# Mutations in a minibinder against a LuxR-type protein

The target is an HTH luxR-type domain-containing protein from Phyllobacteriaceae.

Target sequence: MARFDSNFHDVTEDIHAVASPADAADLLNTIVKSYGLETAAFLTVRPVYEEPSKPFYVTTYSPDWVKRYIEKDFFDIDPVLRYGLRAVKLVDWKEIDLSDKPVRTFFGEAREHGVGKHGVTFPVRGVDGDRGILTVTSNENAAAWQTFLKSEVRDFQHLAGEFHNAIGRIQGRLRHPTVCSDREIECLKWYARGEKVKRTAEILSLSPRTVRFHLDLARAKLGAKSLAHAVAIAAERGLFFQRLF

Starting binder sequence: MVRIFKISDDEYLVAEIYENENGKRKYAILLEKNGNIVLFFAGDEDEYEDELEYFLEMFEDLGLDYEEIL

Predicted structure:
């Protein structure tokens, strides 16, 4: 317990100094060594609707596993990604459904290439709709693995958040200043609920012309090509919740 | 097709279009450091140019120089 608490403080301080993807990978290697783990990986996903970007892994995986992963298109079927990117709580790998042969094949090949037999994945959701998962694996026996889970999952959930922030800095992600007015967001919210402009105008005590003006201005301020696109961006950024406080 | 961008003496971005085992054309982008792959992603070929540009812009934003070498 005390040993892992000391490691946690050291790792947390080091995360704040991460300035490149290579720095992040070096830190994952330090985590693997310090906690007696087999592998670690952090995957990040940016919102699709704001700008082109694809998820990528920062990892301690062997080159042979990475090459095999790419060759087999494992991004398409990787159950850790599919479960982890949808989860709000950690995903213990023992809970992953193994009924599909491609899933069993994936885990079999992962083990052949040095990924640990036990794994846990920690999801993170950013305020701008970005997502991340931190995965760690181990070859320890079941009892030692359960001890790790009981003692370390809170710290690792925190580390996942810290990695997410660090990768966001590296990618140049800044929280967008609020550019839409309250009225623009209100109009867009009613549009997102499927209301027509005339009905929205009645609800907000505005003219239909004024509602159209706010919708077009919201669309332009969000950089959207259409109102449907503007709704997708606003939803990803959490703009429909800004008025709660 | 392979394109290689040197970032430093021991760090390279490798971008490749390839055909997978199923005959589908895909891309892969890898960051190599000291012979290890520290970052990677792959996807469908039609996403390749945008994704490569994204990673190169990320390095420019970080102040990391790069030179295409092959």
């Amino acid at each position: 317990m005390a040993r892992f608490d000391s490691n946690f403080h050291d790792v947390t301080e080091d995360i704040h100094a991460v300035a490149s993807p290579a720095d992040a990978a070096d830190l994952l290697n330090t985590i693997v060594k310090s906690y007696g783990l087999e592998t670690a990986a952090f995957l990040t996903v940016r919102p699709v609707y704001e700008e082109p970007s694809k998820p990528f892994y920062v990892t301690t995986y062997s080159p042979d596993w990475v090459k095999r992963y790419i060759e087999k298109d494992f991004f398409d079927i990787d159950p850790v990604l599919r479960y982890g990117l949808r989860a709000v709580k950690l995903v213990d790998w023992k809970e992953i459904d193994l009924s599909d042969k491609p899933v069993r094949t994936f885990f079999g090949e992962a083990r052949e290439h040095g990924v640990g037999k036990h794994g846990v994945t920690f999801p993170v959701r950013g305020v701008d709709g970005d997502r991340g998962i931190l995965t760690v694996t181990s070859n320890e026996n079941a009892a030692a693995w359960q001890t790790f889970l009981k003692s370390e999952v809170r710290d690792f959930q925190h580390l996942a958040g810290e990695f997410h922030n660090a990768i966001g800095r590296i990618q140049g992600r800044l929280r967008h200043p609020t550019v839409c007015s309250d009225r623009e967001i209100e109009c867009l919210k009613w549009y997102a609920r499927g209301e027509k402009v005339k009905r929205t105008a009645e609800i907000l005590s505005l003219s239909p012309r004024t509602v159209r003006f706010h919708l077009d201005l919201a669309r332009a301020k969000l950089g959207a090509k259409s109102l449907a696109h503007a709704v997708a961006i606003a939803a990803e950024r959490g703009l429909f919740f800004q008025r709660l406080f | 097709m392979v394109r290689i961008f040197k970032i430093s003496d021991d760090e390279y971005l490798v971008a490749e279009i390839y055909e997978n085992e199923n005959g589908k054309r895909k891309y892969a982008i890898l960051l190599e450091k000291n012979g290890n792959i520290v970052l990677f992603f792959a996807g469908d070929e039609d996403e390749y140019e945008d994704e490569l540009e994204y990673f190169l812009e990320m390095f420019e934003d970080l102040g990391l120089d790069y030179e295409e070498i092959l």

All structures and binding effects described here are computed, not measured.

1. The first round mutates the binder from A to F at position 42, F to I at 55 and L to N at 62. The predicted interaction loses strength against the reference, the best design so far, which is the starting binder. On strand 4, F42 extends alanine's contact with target F75 to Y57, Y69 and I70, but binder F40 loses Y69 and F75. In the helix, I55 gives up target F56, while N62 stays against target I170 and hydrogen-bonds to its backbone. The cost cannot be assigned to one mutation.

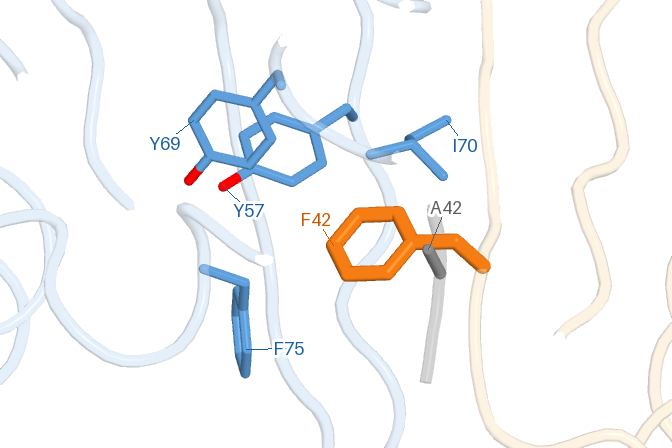
A to F at binder position 42 near target Y57, Y69, I70 and F75, with the old side chain gray, the new one orange and target residues blue. In every panel, a dashed line is a polar contact in that particular model; only those that persist from model to model count as bonds in the text.

2. The mutations are Y to E at position 18 and A to K at 42. Against the reference, this variant loses heavily on predicted affinity. No reliable complex emerges. Y18, on strand 2, had rested on target I70 and hydrogen-bonded to its backbone, and A42 had touched target F75. Charges may suit these greasy surfaces poorly.

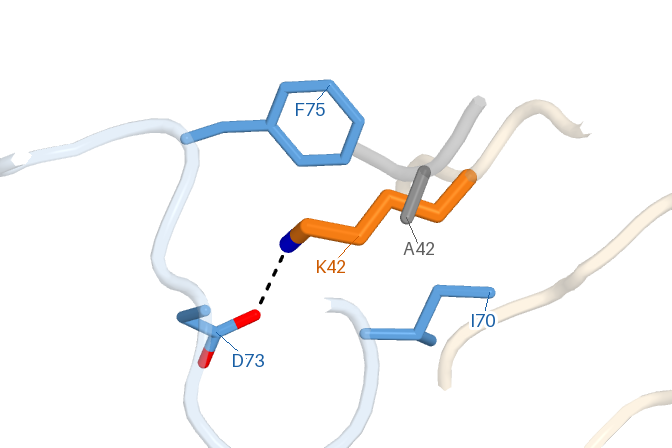
A to K at binder position 42, with target I70, D73 and F75.

3. With A to F at position 42 alone, the binder is predicted to bind less avidly. The ring adds target Y69 and I70 to the existing F75 contact, but binder L30 loses I70 and binder F40 loses T59 and Y69. The new bulk seems to displace neighboring contacts without compensating for them.

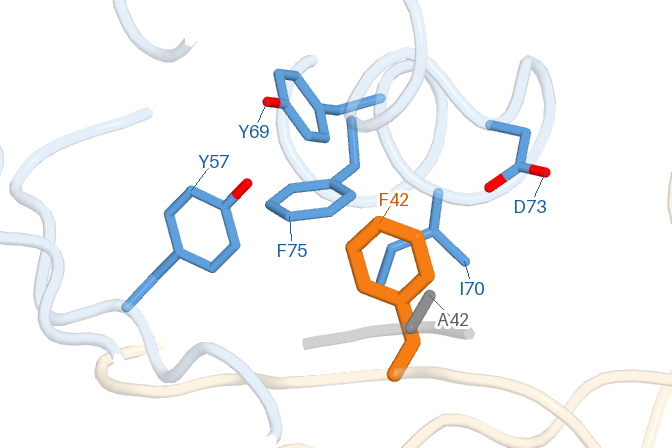
A to F at binder position 42, with target Y57, Y69, I70, D73 and F75.

4. The mutation is I to K at position 37. The modelled interaction suffers greatly, and the binder has no dependable placement. I37, on strand 4, had covered target P63 and V66, a nonpolar patch that probably accommodates a branched hydrocarbon better than a flexible, charged chain.

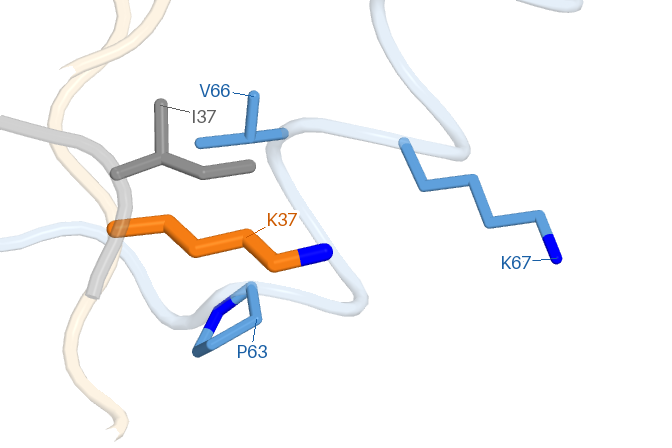
I to K at binder position 37, with target P63, V66 and K67.

5. With N to K at position 36 and L to S at 62 in place, predicted binding falls sharply. The complex is too uncertain to interpret. N36, on strand 4, had only grazed target P63, whereas L62 had leaned on target I170 from the helix. Losing that hydrophobic contact is a plausible cause, though the lysine may contribute.

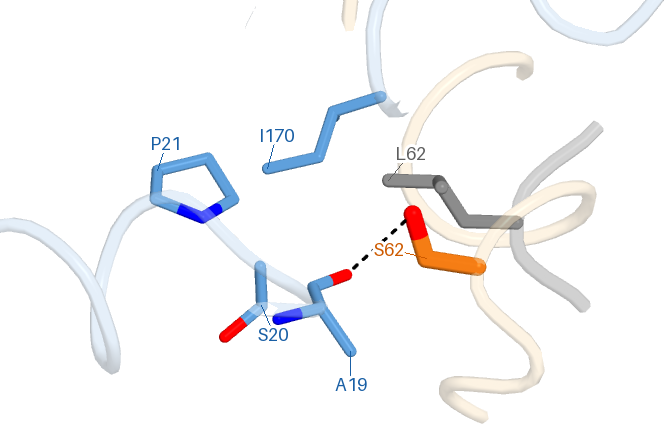
L to S at binder position 62, with target A19, S20, P21 and I170.

6. This round changes F to G at position 40 and E to D at 51. The predicted interaction is far weaker than the reference's, with no trustworthy arrangement. F40 had paired its backbone with target Y57 and set its ring among Y57, T59, V66, Y69, I70 and F75. Glycine would empty this pocket and loosen the strand, probably a greater loss than shortening helix residue E51 beside target K54.

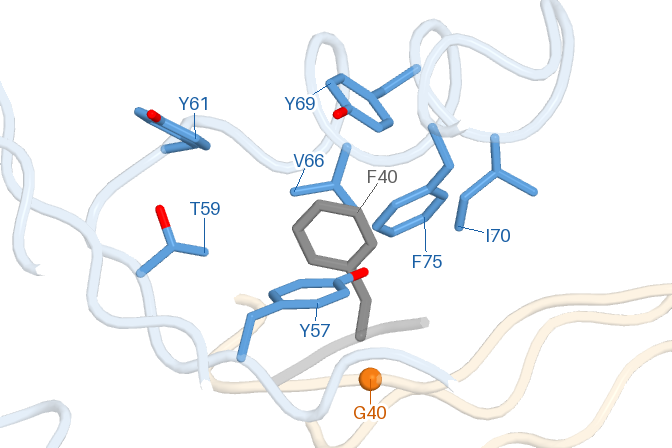
F to G at binder position 40, with target Y57, T59, Y61, V66, Y69, I70 and F75.

7. The mutations are F to P at position 41 and L to Q at 64. The variant loses by a wide margin on computed affinity, and its docking is unresolved. F41 had lain against target F56, while L64, in a loop, had merely brushed target S20. Proline lacks a backbone NH and may distort the strand that pairs with the target.

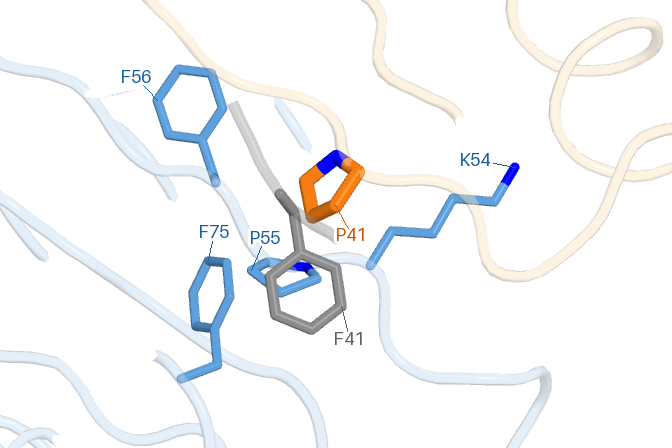
F to P at binder position 41, with target K54, P55, F56 and F75.

8. With Y to Q at position 18 and E to K at 21, the binder is expected to bind much less avidly. No convincing complex forms. Glutamine removes the ring that covered target I70, and lysine puts a like charge where loop residue E21 had a salt bridge with target K72. Either could be responsible.

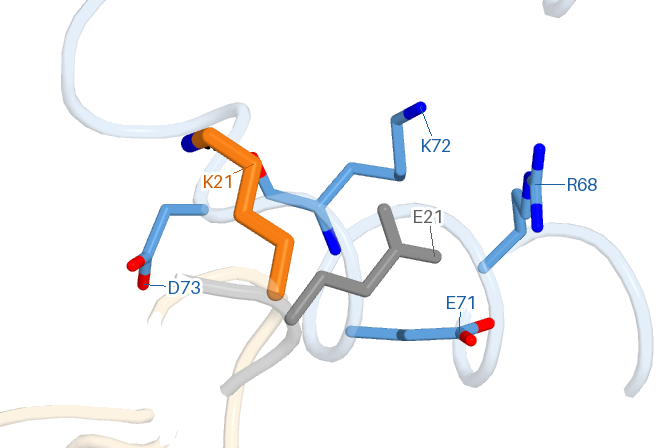
E to K at binder position 21, with target R68, E71, K72 and D73.

9. The mutations are Y to F at position 18, N to Y at 22 and E to Q at 51. The predicted interaction benefits, and this variant becomes the reference. F18 still covers target I70 without the former hydrogen bond, suggesting that the ring matters more than the hydroxyl. In the loop, where N22 had no lasting contact, Y22 lies along target K72 and hydrogen-bonds to it. Q51 stays against target K54, though binder N20 loses its bond to target D73. Y22 is a plausible source of the gain but is not tested separately.

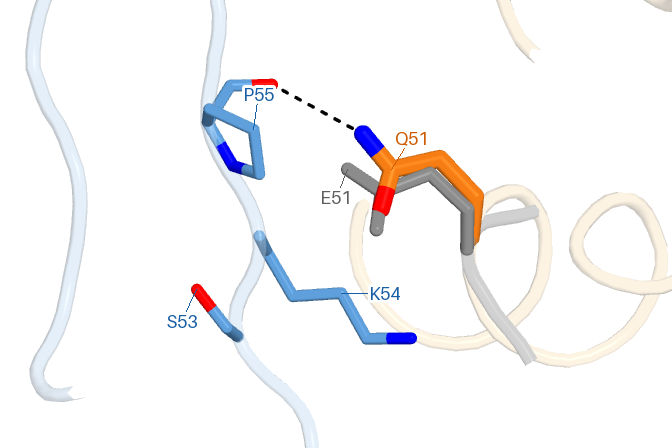
E to Q at binder position 51, with target S53, K54 and P55.

10. With Y to F at position 27 and A to Y at 42 in place, predicted binding rises, and both mutations join the reference. Position 27, on strand 3, has no persistent target contact before or after. A42 had touched only target I70 in the previous reference, whereas Y42 meets Y69, I70, D73 and F75 and hydrogen-bonds to D73 and the F75 backbone. These bonds may make a ring worthwhile where phenylalanine was not, although the rest of the binder also differs from round 3.

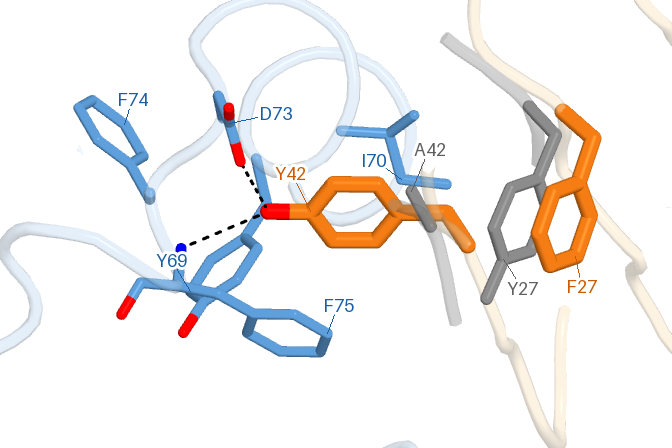
A to Y at binder position 42 and Y to F at 27, with target Y69, I70, D73, F74 and F75.

11. This round changes N to D at position 20 and F to A at 40. The computed interaction loses much of the reference's strength, and the binder's placement is uncertain. Alanine cannot fill the pocket that F40 occupied between target Y57, V66 and their neighbors. On strand 2, N20 had skimmed target E71 and D73, which might repel aspartate.

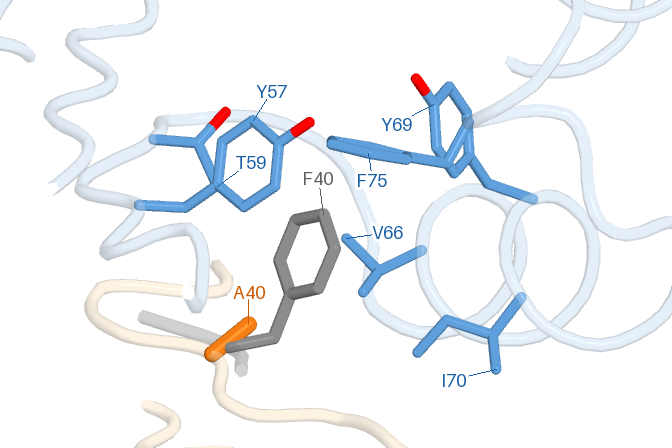
F to A at binder position 40, with target Y57, T59, V66, Y69, I70 and F75.

12. The mutation is F to I at position 40. Against the reference, the variant loses badly on predicted affinity. I40 retains the backbone pairing with target Y57 and touches Y57 and V66, but no longer reaches T59, Y69 or I70. Binder Y42 also loses Y69. Hydrophobicity alone appears insufficient without the ring's reach and flat shape.

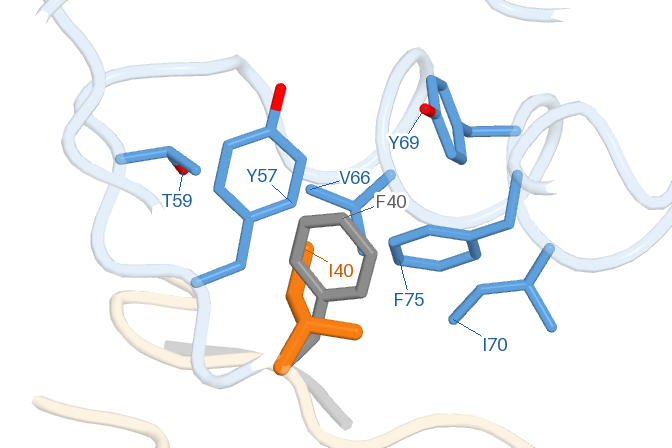
F to I at binder position 40, with target Y57, T59, V66, Y69, I70 and F75.

13. With F to T at position 41, the binder is predicted to bind more avidly, and the mutation is carried forward. Like phenylalanine, T41 touches target F56, and it adds a hydrogen bond to the target P55 backbone. Binder F55 regains target F56, and binder Y54 recovers a bond to target Q171. Unlike proline, threonine favors strands, and its small size may let the helix settle against the target.

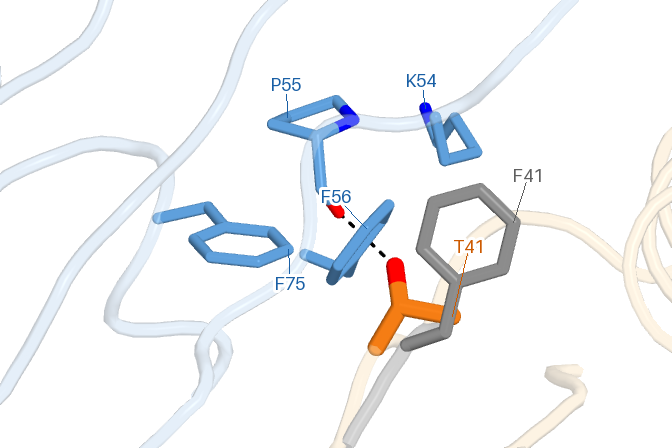
F to T at binder position 41, with target K54, P55, F56 and F75.

14. The mutations are L to M at position 31 and F to L at 40. The modelled interaction suffers severely. On strand 3, M31 firms up leucine's glancing contact with target P21. L40 stays paired with target Y57, but its side chain leaves the pocket and contacts P21. Binder I37 loses target V66, and binder V38 loses its backbone bond to target T59. As in round 12, removing the ring probably unseats the strand.

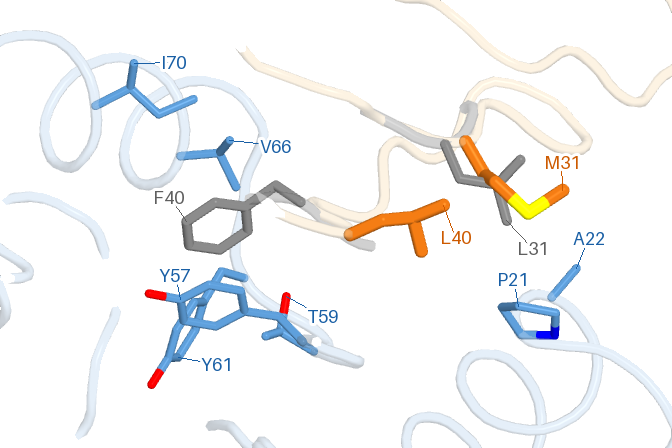
F to L at binder position 40 and L to M at 31, with target P21, A22, Y57, T59, Y61, V66 and I70.

15. With Y to F at position 42 and L to V at 64 in place, predicted binding falls. F42 keeps tyrosine's packing but loses its hydrogen bonds to target D73 and the backbone of D73, F74 and F75. V64 gives up only a faint contact with target S20, so the missing hydroxyl is the likelier cause.

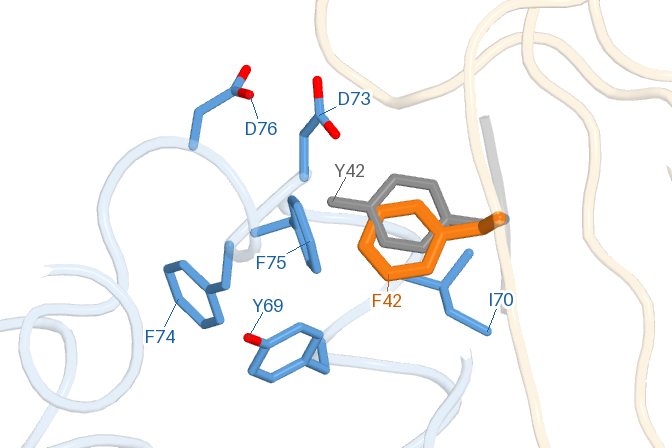
Y to F at binder position 42, with target Y69, I70, D73, F74, F75 and D76.

The best design comes from round 13 and carries F18, Y22, F27, T41, Y42 and Q51. It is predicted to bind far better than the starting binder, with a confidently modelled interface.

Final binder sequence: MVRIFKISDDEYLVAEIFENEYGKRKFAILLEKNGNIVLFTYGDEDEYEDQLEYFLEMFEDLGLDYEEIL

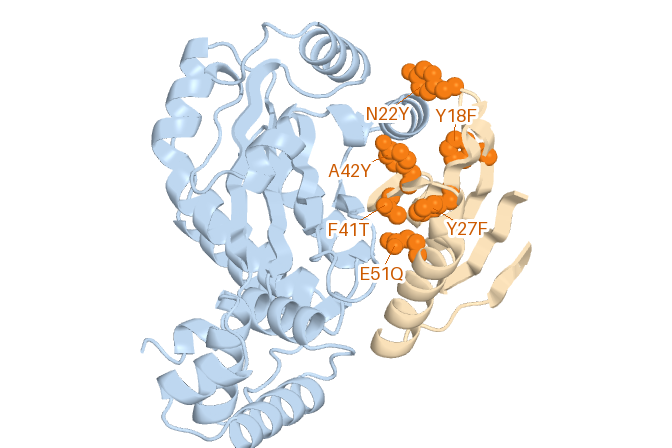
The final complex, with the target pale blue, the binder pale orange and side chains that differ from the start as orange spheres.

The predictions favor a binder strand paired with target Y57 and T59 through positions 40 and 38. Along it, they favor isoleucine at 37 over target P63 and V66, phenylalanine at 40 in the pocket, threonine at 41 beside target P55, and tyrosine at 42 bonding to the target's D73–F75 segment. The best design also keeps a ring at binder position 18 on target I70, binder E21 and Y22 at target K72, and binder M58 and L62 on target I170, though these positions are not tested singly. The predictions disfavor smaller side chains at 40, lysine at 37 and phenylalanine at 42. Less certainly, they argue against proline in the pairing strand and polar replacements at 18 or 62.